The target is an N-acetyltransferase from Brevibacterium: MSAETADTGTAEPSPAPAPATFAELTEAKRVAFPLHTERLSLSLLAPSDAEGLWSYWQLPETSEWTSSRPASAEELMSERLAAGNTLVVRRRDDESSHPETAPILGEVLVKMQNAWSHPEVAHLARGTQAEIGCAFHPEATGHGFAREAVTAVLDLIVDLGIRRIEAFCMADNTASWRLLDRLGLRREGSYIGETLHRDHGWVDAYSYAILASEWQAKRS

The starting design is a 66-residue minibinder: MLNELIEDFLAENPEIHSTQRAYDRFLRELKERLKEIGYDPDEKFSENEIHLHFHRAYRKAFRVDF

Computed backbone of the complex, before any changes:
């Protein structure tokens, strides 16, 4: 380096900003979509998926145990595309020339989070956690698709460097916490009468978590 | 000052101001939390303590459902 180019050889360039959303993380890491399982293909939500998602979100049973009940396909899509957190689940079809048109079976959500930390090490805690959710068309349940999809997503986000994964559900949503148990997540919280449900009154809630190291040990 | 700390937190968590509904949801949860702890701008709360409460309000207001 010549002396006329200024003494920039001793300073490292600033690191690129950390991804703020799951979609941004997958782009930065060059994740290849669709993500394939034995029977399923998962892709980031696109605007063209609106009708497919609305086909089950308009049904009362889909929002029975969720924090929101979207009023329209437009409201649902506006929030989901802005959040960048939604993987759409379709049946895998390796012979289709238009696999993105297959019916949507459901979704898996991945919400990026910062772990809380002491300020001196906050840069090491940034973007190290995720919260997961899922919802499936009622007609797609009972086939093990949710377990298969969530398993693939857990494999992916652990490979992307997520250290701790959390999930939250109402205790009366029996299908959800049974799935979390089968996936091997730990129930870390039981919150008695914490949530006022729009139809069921005061209900209990559960929190679940697993560390990436624990997930990796189960999978090897 | 509380306003400066909020602005920094919003910069770290852009989901909060992605829509007016998101912003109102965060503010509602934050206001309730600050009331519960007896926040007083004239008392000395460390910035780290305030940041913890912002973090907790954000986490509660923006949970996803499994």
């Amino acid at each position: 380096m010549s002396a006329e180019t200024a003494d920039t050889g001793t300073a490292e360039p600033s690191p690129a900003p950390a991804p703020a959303t799951f979609a941004e993380l997958t782009e930065a890491k060059r994740v290849a979509f669709p993500l394939h399982t034995e029977r399923l293909s998962l892709s980031l939500l696109a605007p063209s998926d609106a009708e497919g998602l609305w086909s089950y979100w308009q049904l009362p049973e889909t929002s029975e145990w969720t924090s929101s009940r979207p009023a329209s396909a437009e409201e649902l899509m506006s929030e989901r595309l802005a959040a960048g957190n939604t993987l759409v689940v379709r049946r895998r079809d390796d012979e289709s020339s238009h696999p993105e048109t297959a019916p949507i079976l459901g979704e898996v959500l991945v919400k990026m989070q910062n772990a809380w930390s002491h300020p001196e090490v906050a840069h090491l805690a940034r973007g190290t956690q995720a919260e997961i959710g899922c919802a499936f068309h009622p007609e797609a349940t009972g086939h093990g698709f949710a377990r298969e999809a969530v398993t693939a997503v857990l494999d992916l986000i652990v490979d992307l460097g997520i250290r701790r994964i959390e999930a939250f559900c109402m205790a009366d949503n029996t299908a959800s916490w049974r799935l979390l148990d089968r996936l091997g997540l730990r129930r870390e919280g039981s919150y008695i009468g914490e949530t006022l449900h729009r139809d069921h009154g005061w209900v209990d809630a559960y929190s679940y978590a697993i560390l990436a190291s624990e997930w990796q040990a189960k999978r090897s | 000052m509380l306003n400066e700390l909020i602005e920094d937190f919003l910069a770290e968590n852009p989901e909060i101001h992605s829509t007016q509904r998101a912003y109102d949801r965060f503010l509602r949860e934050l206001k309730e939390r600050l009331k519960e702890i007896g926040y007083d701008p004239d008392e000395k709360f460390s910035e780290n303590e305030i940041h913890l409460h912002f973090h907790r309000a954000y986490r509660k207001a923006f949970r996803v459902d499994f």

The site spans strands, helices and loops of the target. The binder's C-terminal tail lies against the strands, with its last residue, F66, in a largely hydrophobic pocket. Binder helix 4 rests on the target loop carrying W116, while the first three helices form salt bridges with target R126, K111 and E75.

All structures and binding outcomes here come from computation, not measurement. Each step is compared with the parent sequence, the best design up to that point.

## Step 1: P14L/H51L/R59H

P14L/H51L/R59H ranks worse and is dropped. Binder P14 and H51 only graze the target, whereas R59 lies against target Q113 and pairs with E166. A shorter, mostly neutral histidine would struggle to keep that salt bridge, though the variant cannot be placed reliably and any of the mutations could contribute.

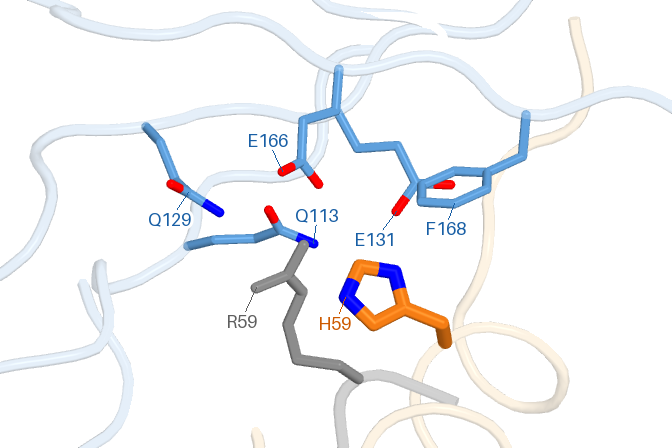
R59H near target Q113 and E166, with the old side chain gray, the new one orange and target residues blue. The close-ups each come from a single predicted structure, whose polar contacts are dashed; some don't hold up in repeat predictions, and the text doesn't count them.

## Step 2: F62K/R63Y

Predicted affinity is lower with F62K/R63Y, so the parent sequence stays. Binder F62 ends helix 4 in light contact with target K111 and E131, and binder R63 rests on target F168. The mutations reverse the order of an aromatic and a positive residue; how the new side chains sit is uncertain.

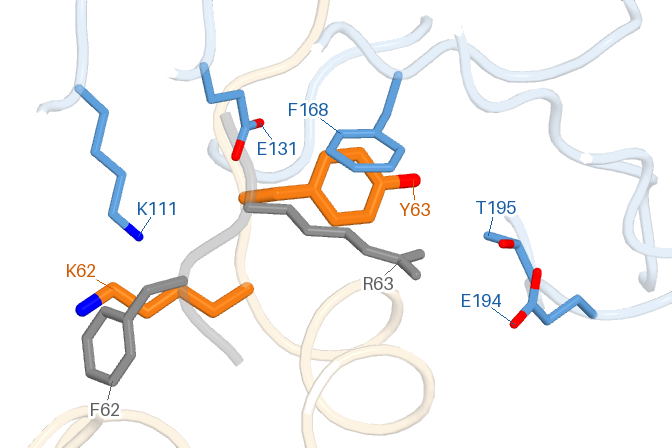
F62K and R63Y with target K111, E131, F168 and E194.

## Step 3: N48F/R59N/F66I

The calculation disfavors N48F/R59N/F66I, and it is discarded. Binder N48 normally meets target W116 and P119, binder R59 pairs with target E166, and binder F66 fills the pocket lined by target I132, V150, L179 and L180. Asparagine removes the charge at 59, and isoleucine probably underfills the pocket, but no dependable model separates these effects.

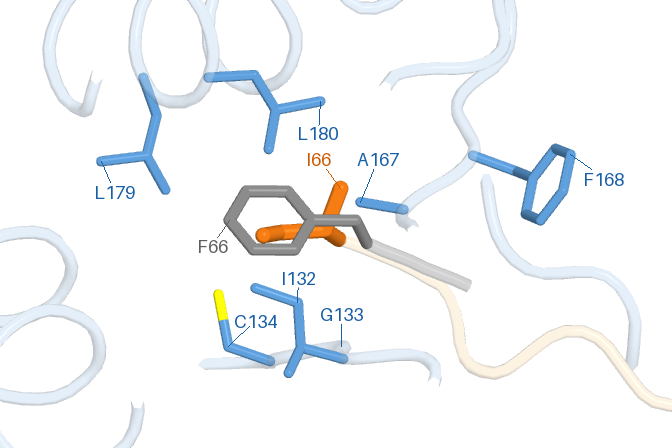
F66I among target I132, C134, F168, L179 and L180.

## Step 4: P14Y/L52I/V64R

P14Y/L52I/V64R is predicted to be damaging and is not kept. Binder P14 makes little contact, and L52 leans on target W116. Binder V64 nestles against target L109, K111, E131 and I132, with a backbone hydrogen bond to E131. A long, positive arginine may crowd this spot and repel K111, although the variant's binding mode is unresolved.

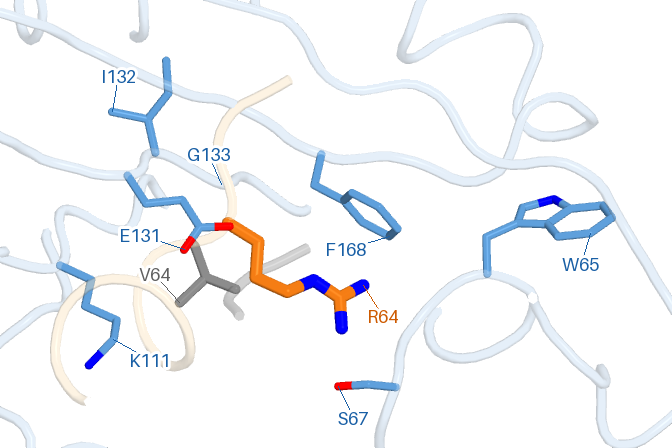
V64R laid onto the earlier design's pose, beside target K111, E131 and I132.

## Step 5: D65N

D65N is predicted to be tolerated, ranking about level with the parent sequence, which is retained. Binder D65 lies against target T66 and hydrogen-bonds to S67 and, backbone to backbone, to C134. The similarly sized but neutral asparagine only brushes these residues. New contacts from binder D8, E12 and P14 to target P15, A16 and A18 may compensate.

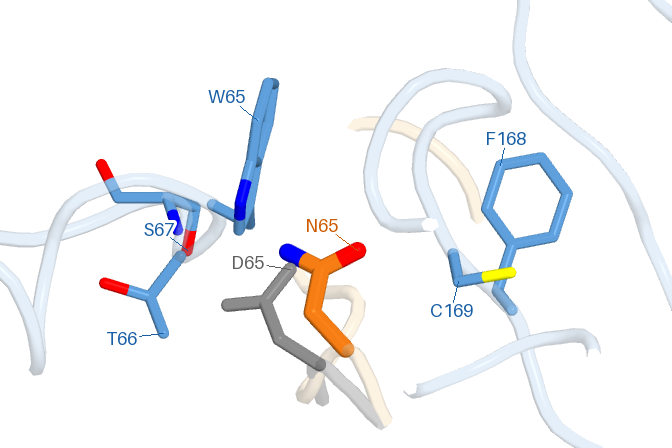
D65N beside target W65, T66, S67 and F168.

## Step 6: F62K

On its own, F62K ranks worse and is set aside. The phenylalanine has only marginal contact with the target, so lost contacts explain little, and the variant has no trustworthy placement. Lysine might be repelled by target K111, or the ring might help support the binder's own fold.

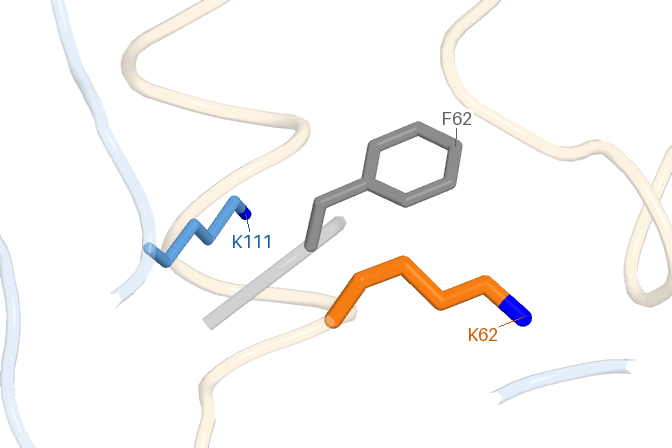
F62K next to target K111.

## Step 7: E12M/E15K/Y58V

E12M/E15K/Y58V lowers predicted affinity, leaving the parent sequence unchanged. Binder E12 forms a salt bridge with target R126, while binder E15 and Y58 hold target K111 through a salt bridge and a hydrogen bond. The mutations remove these partners and could set lysine against lysine, a plausible cause that the uncertain model cannot confirm.

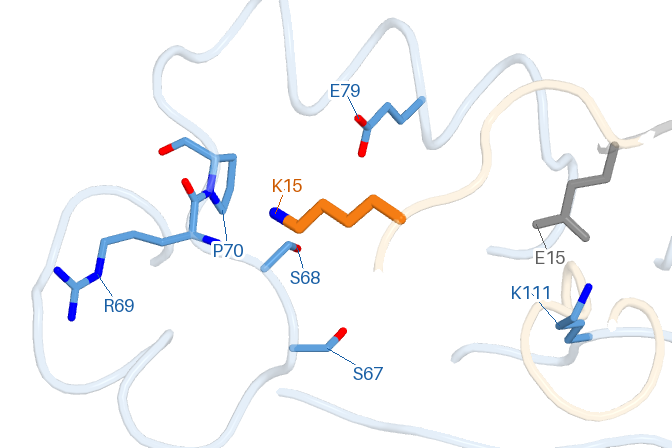
E15K laid onto the earlier design's pose, with target R69, E79 and K111.

## Step 8: F66T

F66T is disfavored by the calculation and is not carried forward. The ring of binder F66 sits in the target's hydrophobic pocket, while its backbone hydrogen-bonds to target F168 and S176. Small, polar threonine probably leaves much of that pocket empty, and the binder no longer settles into a clear position.

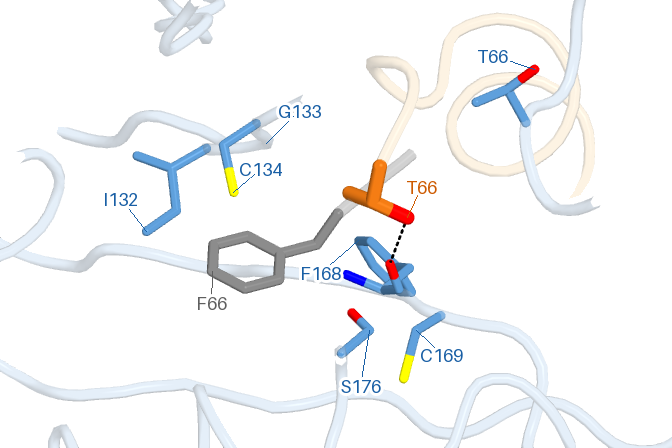
F66T among target I132, G133, C134, F168 and S176.

## Step 9: F45Y/H51Y

F45Y/H51Y ranks better and becomes the parent sequence. Binder position 45 has no lasting target contact before or after. H51 only skims target W116, but the larger Y51 rests against target P15, and aromatic rings pair well with proline.

The binder also shifts, bringing its E15 against target A83 and its T19 into a hydrogen bond with target E79. The predicted gain may reflect both the new ring contact and this repositioning; neither mutation is tested alone.

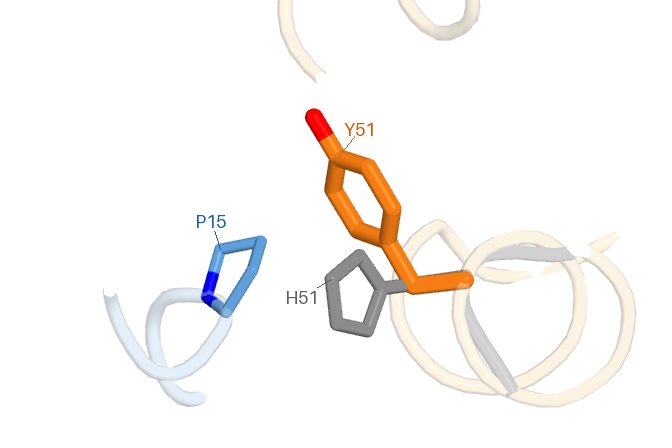
H51Y beside target P15, with the old binder laid onto the new pose.

## Step 10: E12Y/K44Q/D65F

Predicted affinity is far lower for E12Y/K44Q/D65F, which is dropped. In the parent sequence, binder E12 now hydrogen-bonds to the backbone of target A18, and binder K44 makes no consistent contact. Phenylalanine at 65 adds bulk and cannot make side-chain hydrogen bonds to target S67. That is one likely cost, though the new contacts cannot be assigned.

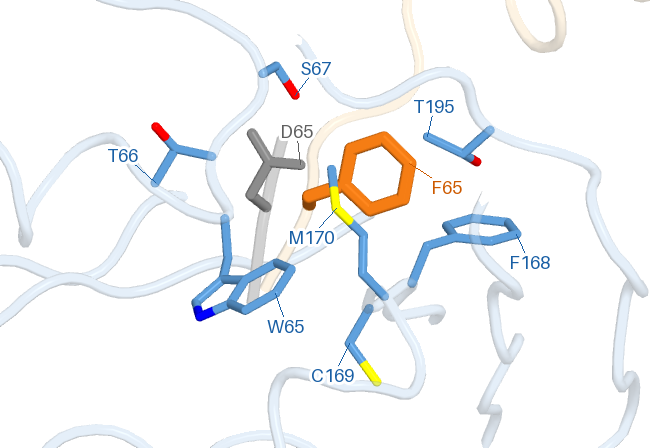
D65F near target W65, T66, S67 and F168.

## Step 11: A22R/R56K/D65E

A22R/R56K/D65E ranks far worse, and the parent sequence stands. Binder A22 just reaches target E79, and binder R56 lies on target W116. Arginine may be too large at 22 despite its complementary charge, lysine may cover the tryptophan less well, and glutamate may overshoot target S67. Without a reliable structure, all remain possibilities.

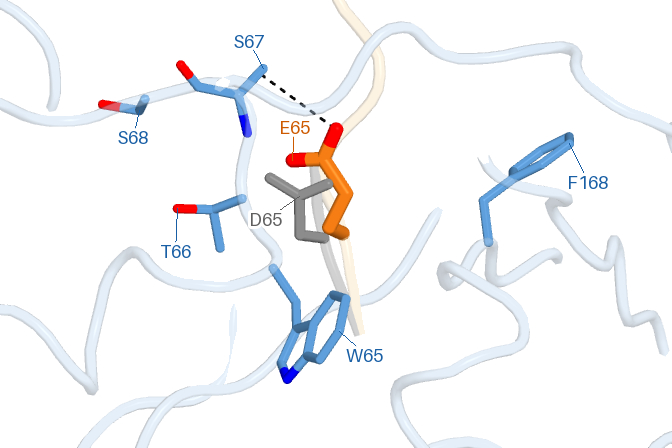
D65E alongside target T66, S67 and S68.

## Step 12: Y58R

Y58R is predicted to be severely damaging and is discarded. Binder Y58 both lies along target K111 and hydrogen-bonds to it. The variant's arrangement is unclear, but arginine would replace a neutral aromatic partner with a like charge, so repulsion is a reasonable inference.

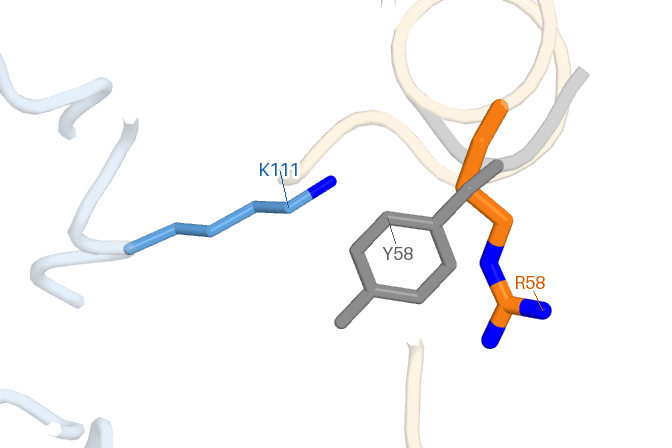
Y58R next to target K111.

## Step 13: R63Y

The calculation strongly disfavors R63Y alone, so arginine stays. Binder R63 rests on target F168, and a flexible, positive side chain can interact well with an aromatic face. The stiffer, neutral tyrosine apparently cannot substitute, although no convincing complex emerges to show why.

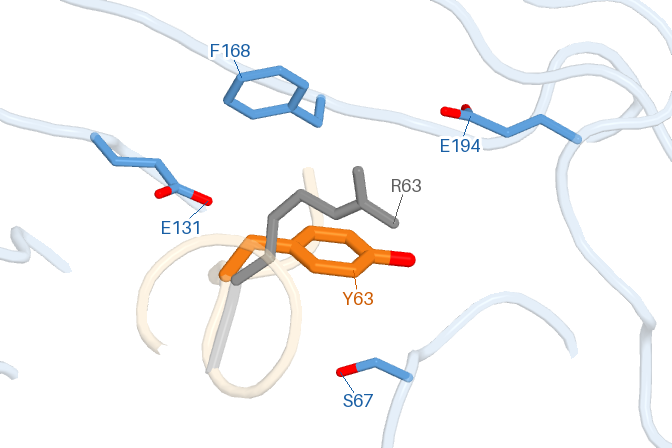
R63Y with target S67, E131, F168 and E194.

## Step 14: L52Y/F54I/D65N

L52Y/F54I/D65N is predicted to be advantageous, and all three mutations enter the parent sequence. Binder Y52 keeps leucine's contact with target W116, perhaps offering it a broader aromatic surface. Position 54 has no steady partner on the target. Binder N65 loses the backbone bond to target C134 but, unlike in step 5, keeps the hydrogen bonds to S67.

Elsewhere, binder T19 meets target E75, binder N48 hydrogen-bonds to target E12, and binder R63 pairs with target E194, while binder R21 releases target S68 and E79. Since D65N was neutral in an earlier background, the helix mutations may matter more, but neither is isolated.

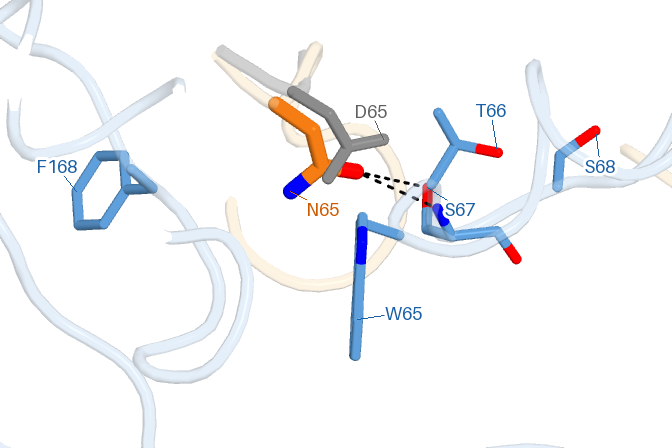
D65N near target T66, S67, S68 and F168.

## Step 15: R59K/N65E

With R59K/N65E, predicted affinity is much lower, and neither mutation is kept. Binder R59 spans target Q113 and W116, which lysine may do less well without the flat guanidinium group. Glutamate at 65 again accompanies a large drop and an ill-defined complex. This suggests that the target loop at S67 prefers a shorter side chain, though glutamate is never tried alone.

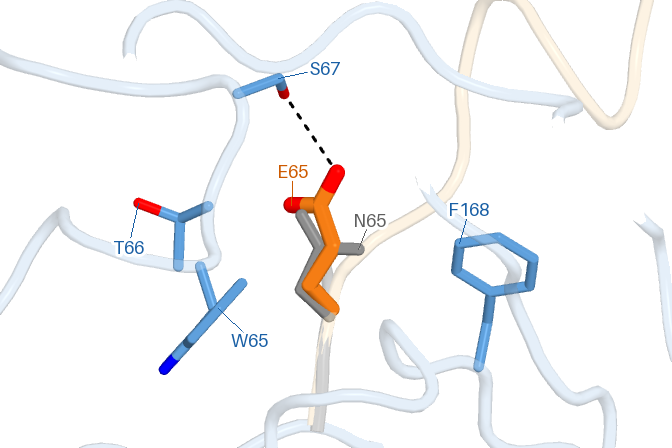
N65E beside target W65, T66, S67 and F168.

## Step 16: H55E

H55E gives higher predicted affinity and is carried forward. Glutamate lies against target W116 just as histidine does, so the local contacts do not explain the gain. Farther away, binder A22 meets target E79 and binder E47 meets target P15. Binder T19 loses its packing against target E79, and binder R63 its salt bridge with target E194. A subtle resettling of the interface may be responsible.

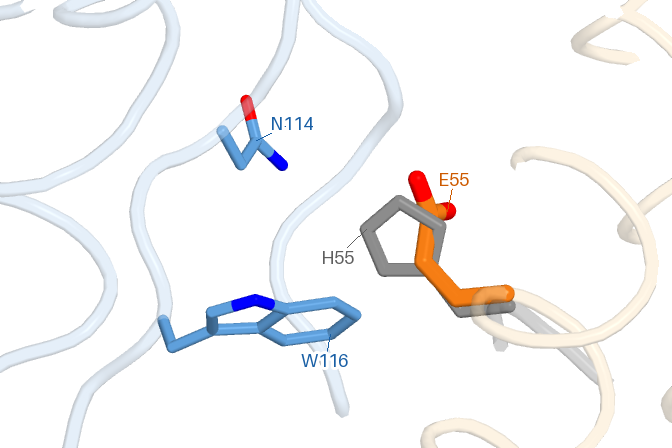
H55E beside target N114 and W116.

## The resulting design

The best design carries F45Y/H51Y/L52Y/F54I/H55E/D65N. It ranks far better than the start, and its interface is predicted with confidence.

Its sequence is: MLNELIEDFLAENPEIHSTQRAYDRFLRELKERLKEIGYDPDEKYSENEIYYHIERAYRKAFRVNF

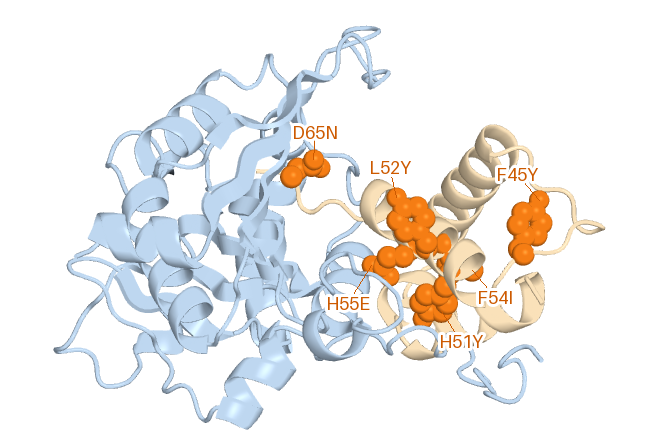
The whole final complex, with the target pale blue, the binder pale orange and side chains that differ from the start as orange spheres.

## What this target wants from a binder

The predictions favor a binder tail with a large hydrophobic ring at 66 for the pocket and arginine at 63 against target F168. They also appear to favor a compact nonpolar residue at 64 and a short hydrogen-bonding one, aspartate or asparagine, at 65 beside target S67.

On helix 4, the favored design surrounds target W116 with Y52, E55, R56 and R59, and sets Y51 against target P15. Target K111 is met by binder Y58 and E15, while the acidic target residues E75 and E79 are met by binder T19, R21 and R25.

Single mutations argue against threonine at binder position 66, tyrosine at 63, and positive charge at 58 or 62, near target K111. More tentatively, because they appear only in combinations, the predictions disfavor positive residues at 15 or 64, longer or bulkier residues at 65, and replacement of R59.